Nanobody edits at a helical face of a Chloroflexota thioesterase

The binder, a nanobody, covered a surface of this Chloroflexota thioesterase formed mainly by helices, with a short stretch of strand and loops at its edges. The surface mixed acidic and polar side chains with aromatic and aliphatic ones. All structures and binding outcomes here were estimated by computation, and none was measured.

Target sequence: MTQMLELNQITQLPRFHRINIPQEYLDVMGHMNIRHYMGIFDDAAWDFFASFGMTQAYYDDTSGGAFALEQHICYLAEVHVGETVAIYTRVIGRSAKRIHFIHFMINETTGKLAATLEVLGSHVNREIRRTSPFPPGIAAQIDQILAEQDQLGWDAPICGVLKP

Starting nanobody sequence: EVQLQASGGGLVQAGGSLRLSCAASRSDRVIVIMGWYRQAPGKQRELVASINIYGGPNYPDSVKGRFAISRDNAENTVYLQMNSLKPEDTAVYYCNTARFRSSEFWGQGTQVTVSS

Residues are numbered sequentially along each chain, not by an antibody scheme. In the starting model, CDR1 lay against target F16, D47, A50 and S51, CDR2 reached P14, S51 and I145, and CDR3 met W46, Q56 and Y59. Every edit was made in the binder, and each mutant was compared with the current lead, the best design up to that point.

Mutant 1. In the G56->I variant, the predicted interaction with the target was strengthened. Glycine at this CDR2 position had only grazed target Q144, whereas isoleucine packed against it, and binder Y54 gained a contact with target F16. The added nonpolar side chain probably covered exposed surface on the target helix. This mutant became the current lead.

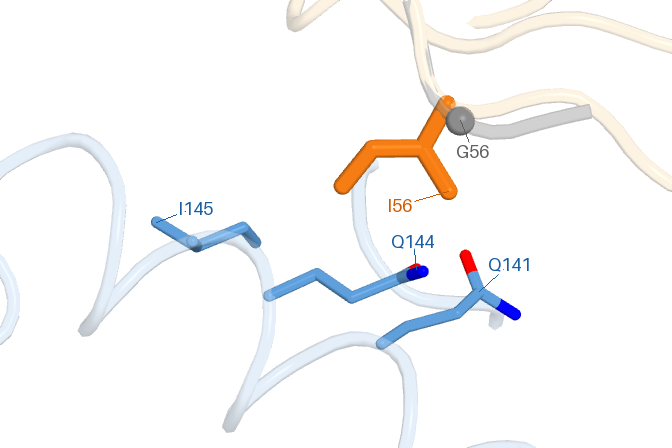
G56->I near target Q141, Q144 and I145, with the old side chain in gray, the new one in orange and target residues in blue. Here and below, any dashes link polar atoms that lie close in one sampled model; a bond that most other predictions lack is treated as absent in the text.

Mutant 2. D28->N left the binder, by prediction, about as potent as the current lead. The CDR1 aspartate had no consistent partner, and asparagine only brushed target R18. The negative charge seemed to contribute little here, and D28 stayed.

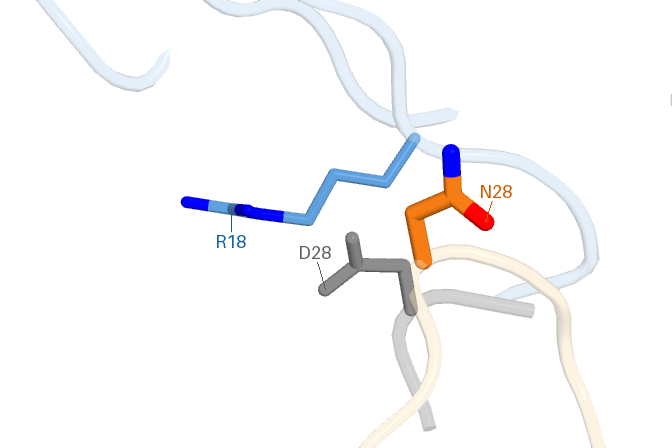
D28->N beside target R18.

Mutant 3. With R29->H, the binder was predicted to bind about as strongly as the current lead. This CDR1 edit removed a salt bridge to target D47, and binder V30 also lost its packing there. CDR3 took over: R99 formed a salt bridge with D47 and F100 a backbone hydrogen bond to it, while R99 and R101 gave up their backbone bonds to target Q56. The exchange may have roughly balanced out. The edit was not kept.

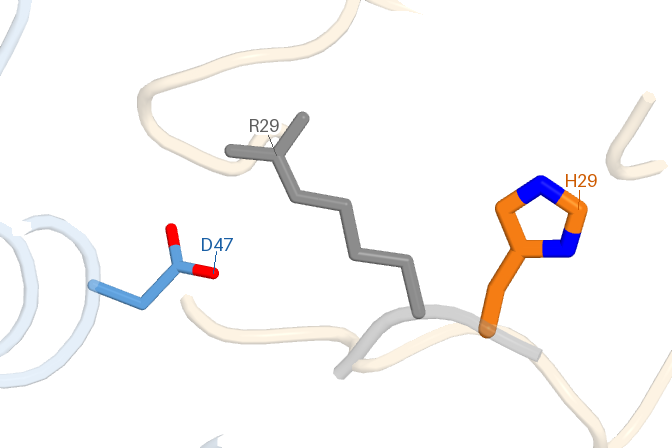
R29->H beside target D47.

Mutant 4. Following R99->Y, the modelled complex was less stable. The CDR3 arginine had made a backbone-to-backbone hydrogen bond with target Q56, while tyrosine merely skimmed target D47. Binder R101 lost its bond to Q56 and V30 its packing on D47, although F100 gained contacts with D47 and D28 a salt bridge to target R18. The ring may have fitted poorly, since the previous mutant had shed the same bonds without a net cost. R99 was retained.

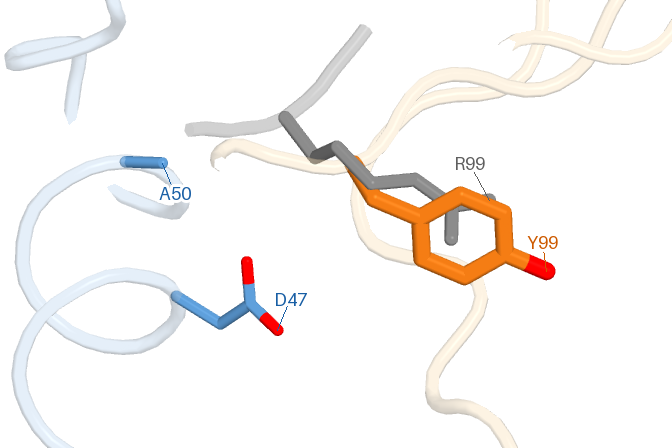
R99->Y near target D47 and A50.

Mutant 5. In the I56->R variant, the predicted interaction was greatly weakened. Isoleucine had packed on target Q144, but with arginine the binder could not be placed reliably, leaving no new contacts to interpret. A long, charged side chain may have been a poor substitute for compact nonpolar packing. I56 stayed.

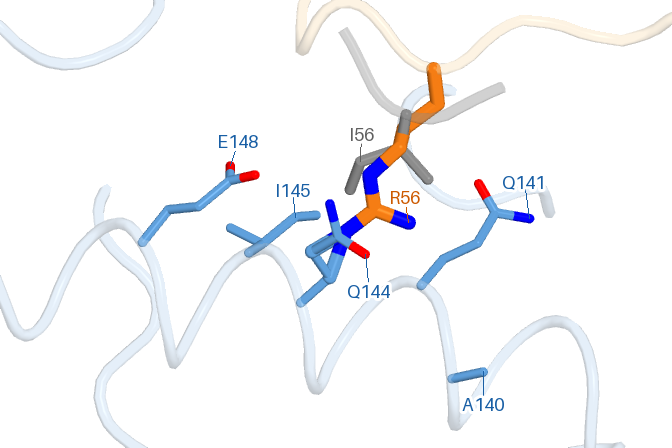
I56->R near target A140, Q141, Q144, I145 and E148.

Mutant 6. Y54->R made the binder far less potent in the prediction. The CDR2 tyrosine had lain against target P14, F16, S51 and I145, and the arginine mutant had no dependable binding geometry. That largely nonpolar patch plausibly suited a flat ring much better than a flexible, charged chain. The edit was dropped.

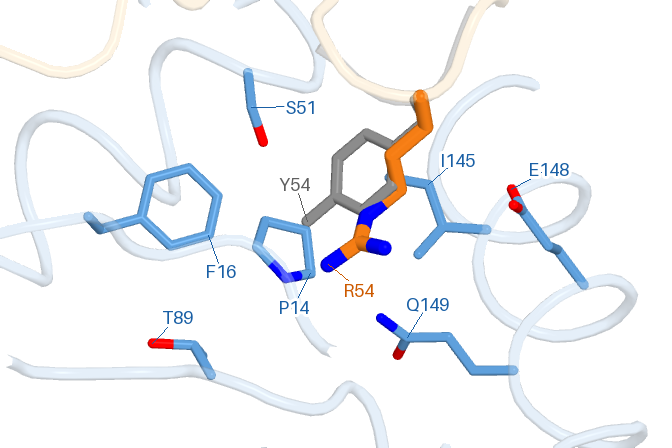
Y54->R, laid onto the earlier design's pose, with target P14, F16, S51, T89, I145, E148 and Q149.

Mutant 7. With I56->V, the binder was expected to bind more weakly than the current lead. Valine is only one carbon smaller, yet the model no longer settled on a trustworthy placement. Isoleucine's extra reach toward target Q144 may have mattered, but the contacts did not explain why valine unsettled an arrangement that glycine had allowed. The current lead was unchanged.

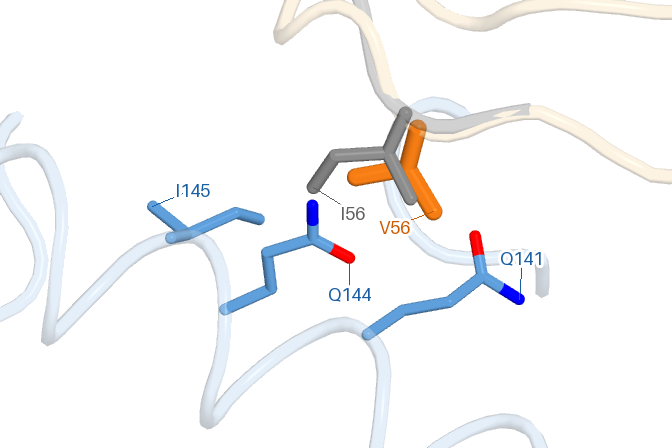
I56->V near target Q141, Q144 and I145.

Mutant 8. Following F100->G, the modelled complex was much more stable. The CDR3 phenylalanine had packed on target W46, Q56 and Y59, whereas glycine made a backbone hydrogen bond to target D47. Binder R99 gained packing and a salt bridge with D47, and R101 a salt bridge with target D43. Binder R29 lost its bridge to D47, and R101 its backbone bond to Q56. Removing the ring probably let the loop settle against the acidic helix, which outweighed the lost packing. This mutant became the current lead, carrying I56 and G100.

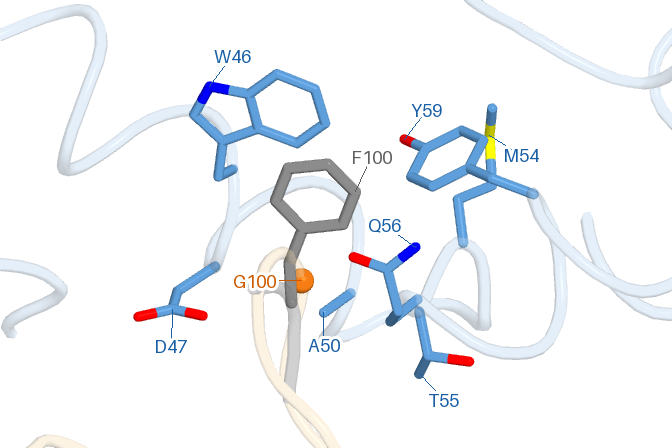
F100->G with target W46, D47, A50, M54, T55, Q56 and Y59.

Mutant 9. In the V30->W variant, the predicted interaction was weakened. The CDR1 valine had packed on target F16. Tryptophan lay against target H17 and R18 instead, and binder Y54 also lost touch with F16. The large ring apparently could not occupy valine's place, and its new contacts did not compensate. V30 was retained.

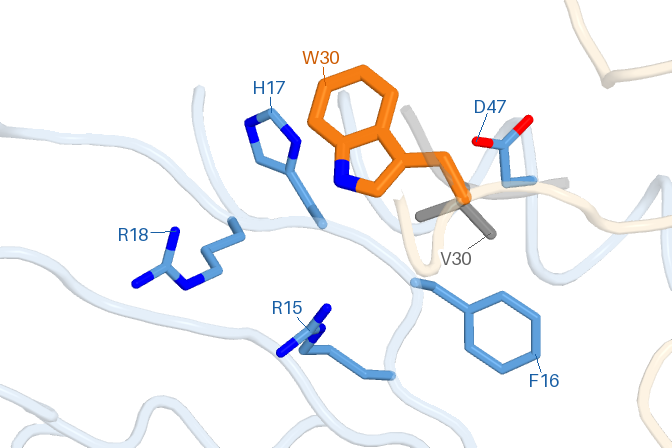
V30->W with target R15, F16, H17, R18 and D47.

Mutant 10. R29->A left predicted potency about level with the current lead. The arginine had already lost its target partner when G100 came in, and alanine found none. Binder Y54 lost its contact with target F16 at no evident cost, so that loss alone was unlikely to explain the previous result. The edit was not adopted.

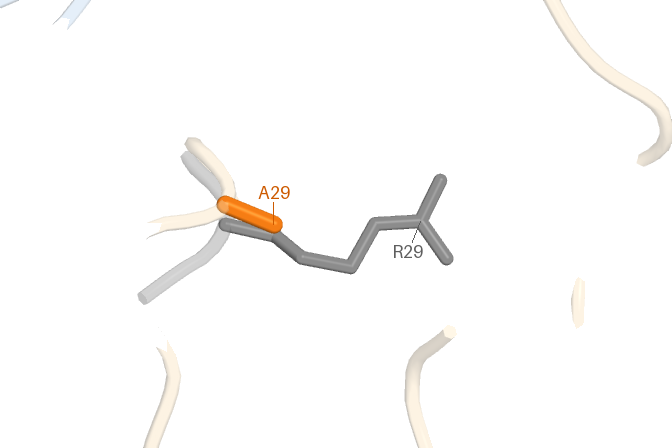
R29->A, with no target residue close enough to be drawn.

Mutant 11. With A98->Q, the binder was computed to bind about as strongly as the current lead. The CDR3 alanine had lightly touched target T55, and glutamine packed against it. There was evidently room for a longer polar side chain, but the fuller contact brought no clear benefit. A98 stayed.

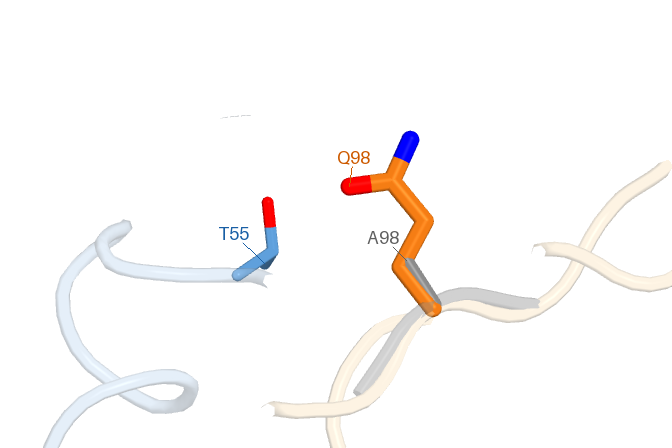
A98->Q beside target T55.

Mutant 12. Following G100->R, the modelled complex was far less stable. Glycine had hydrogen bonded to target D47 through its backbone, while the arginine mutant could not be positioned with confidence, despite the acidic residues nearby. As glycine had also outperformed phenylalanine, the position probably benefited from minimal bulk or glycine's backbone freedom. G100 was kept.

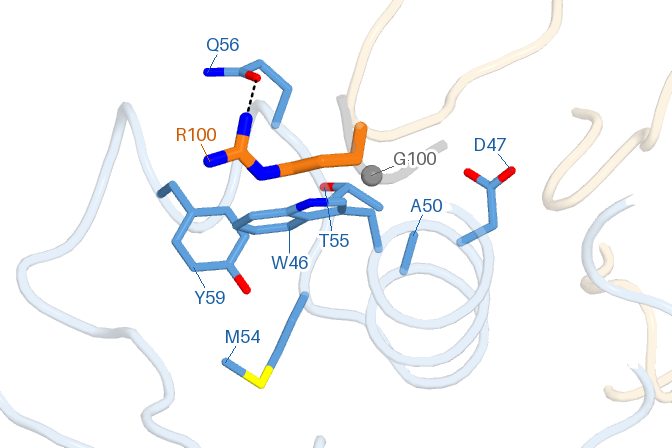
G100->R with target W46, D47, A50, M54, T55, Q56 and Y59.

Mutant 13. In the R99->S variant, the predicted interaction was essentially preserved. Serine gave up arginine's packing and salt bridge with target D47 but kept the backbone bond to target Q56, and binder R101 picked up packing on D47. The salt bridge therefore looked dispensable. Tyrosine's earlier penalty, seen while F100 was still present, more likely reflected shape than lost charge. The current lead kept R99.

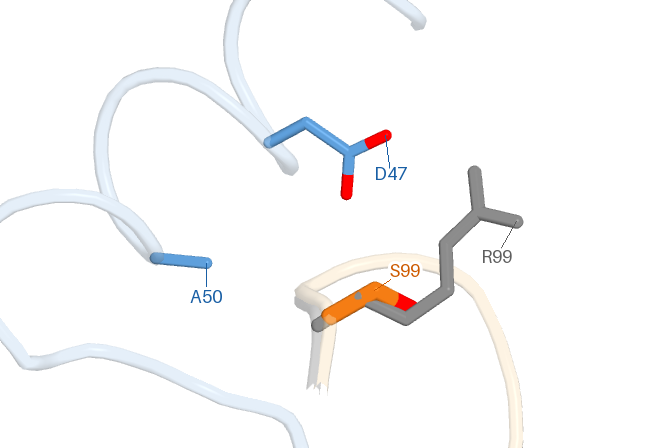
R99->S near target D47 and A50.

Mutant 14. Y54->V sharply lowered the binder's predicted potency. Tyrosine had spanned target P14, F16, S51 and I145, but valine reached only I145. Together with the arginine result, this suggested that the patch needed a broad ring, and that neither length nor nonpolar character alone was enough. Y54 stayed.

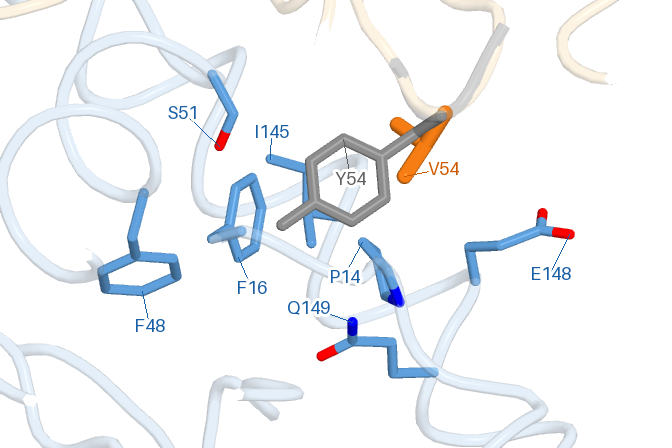
Y54->V with target P14, F16, F48, S51, I145, E148 and Q149.

Mutant 15. With V32->P, the binder was predicted to bind more strongly than the current lead. Proline packed on the same target residues as valine, D47, A50 and S51, while binder D28 gained a backbone hydrogen bond to target R15. Proline restricts the backbone, so it may have held CDR1 in a shape suited to this surface. The edit was kept.

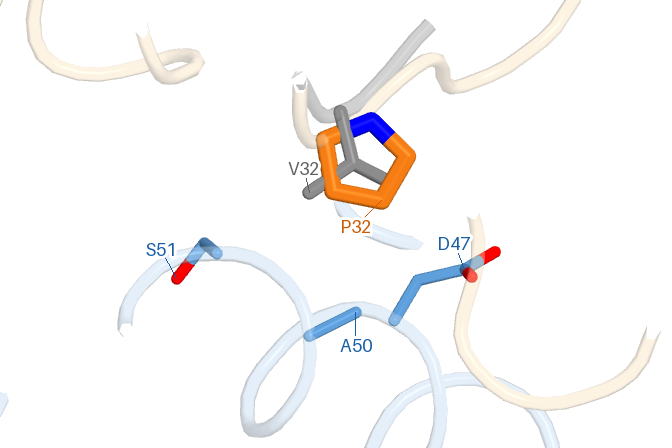
V32->P near target D47, A50 and S51.

The best design overall combined V32->P + G56->I + F100->G. It was predicted to bind far better than the starting nanobody, and its interface was modelled with confidence.

Final nanobody sequence: EVQLQASGGGLVQAGGSLRLSCAASRSDRVIPIMGWYRQAPGKQRELVASINIYGIPNYPDSVKGRFAISRDNAENTVYLQMNSLKPEDTAVYYCNTARGRSSEFWGQGTQVTVSS

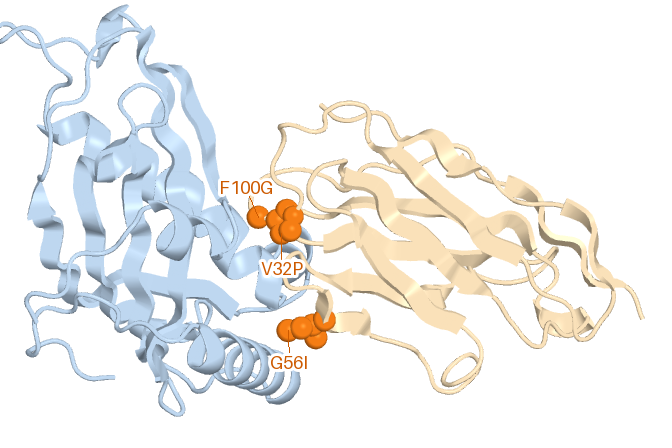
The whole final complex, with the target in pale blue, the binder in pale orange and the side chains that differ from the start as orange spheres.

Against this target, the predictions favored close fit over added bulk or charge. In CDR2, they favored tyrosine at binder position 54, spread across target P14, F16, S51 and I145, and isoleucine at 56 against target Q144. In CDR1, they favored a compact valine at 30 on target F16 and proline at 32 over target D47, A50 and S51. In CDR3, they favored glycine at 100, with the loop's backbone bonded to target D47 and Q56. Binder R101 paired with target D43 and packed on W46, though it was never varied.

Binder positions 28, 29 and 98 tolerated the substitutions tried, and 99 accepted serine. The changes to avoid, by these predictions, were arginine or valine at 54 or 56, tryptophan at 30, tyrosine at 99, and a large side chain at 100, even one that might pack well or complement the target's charge.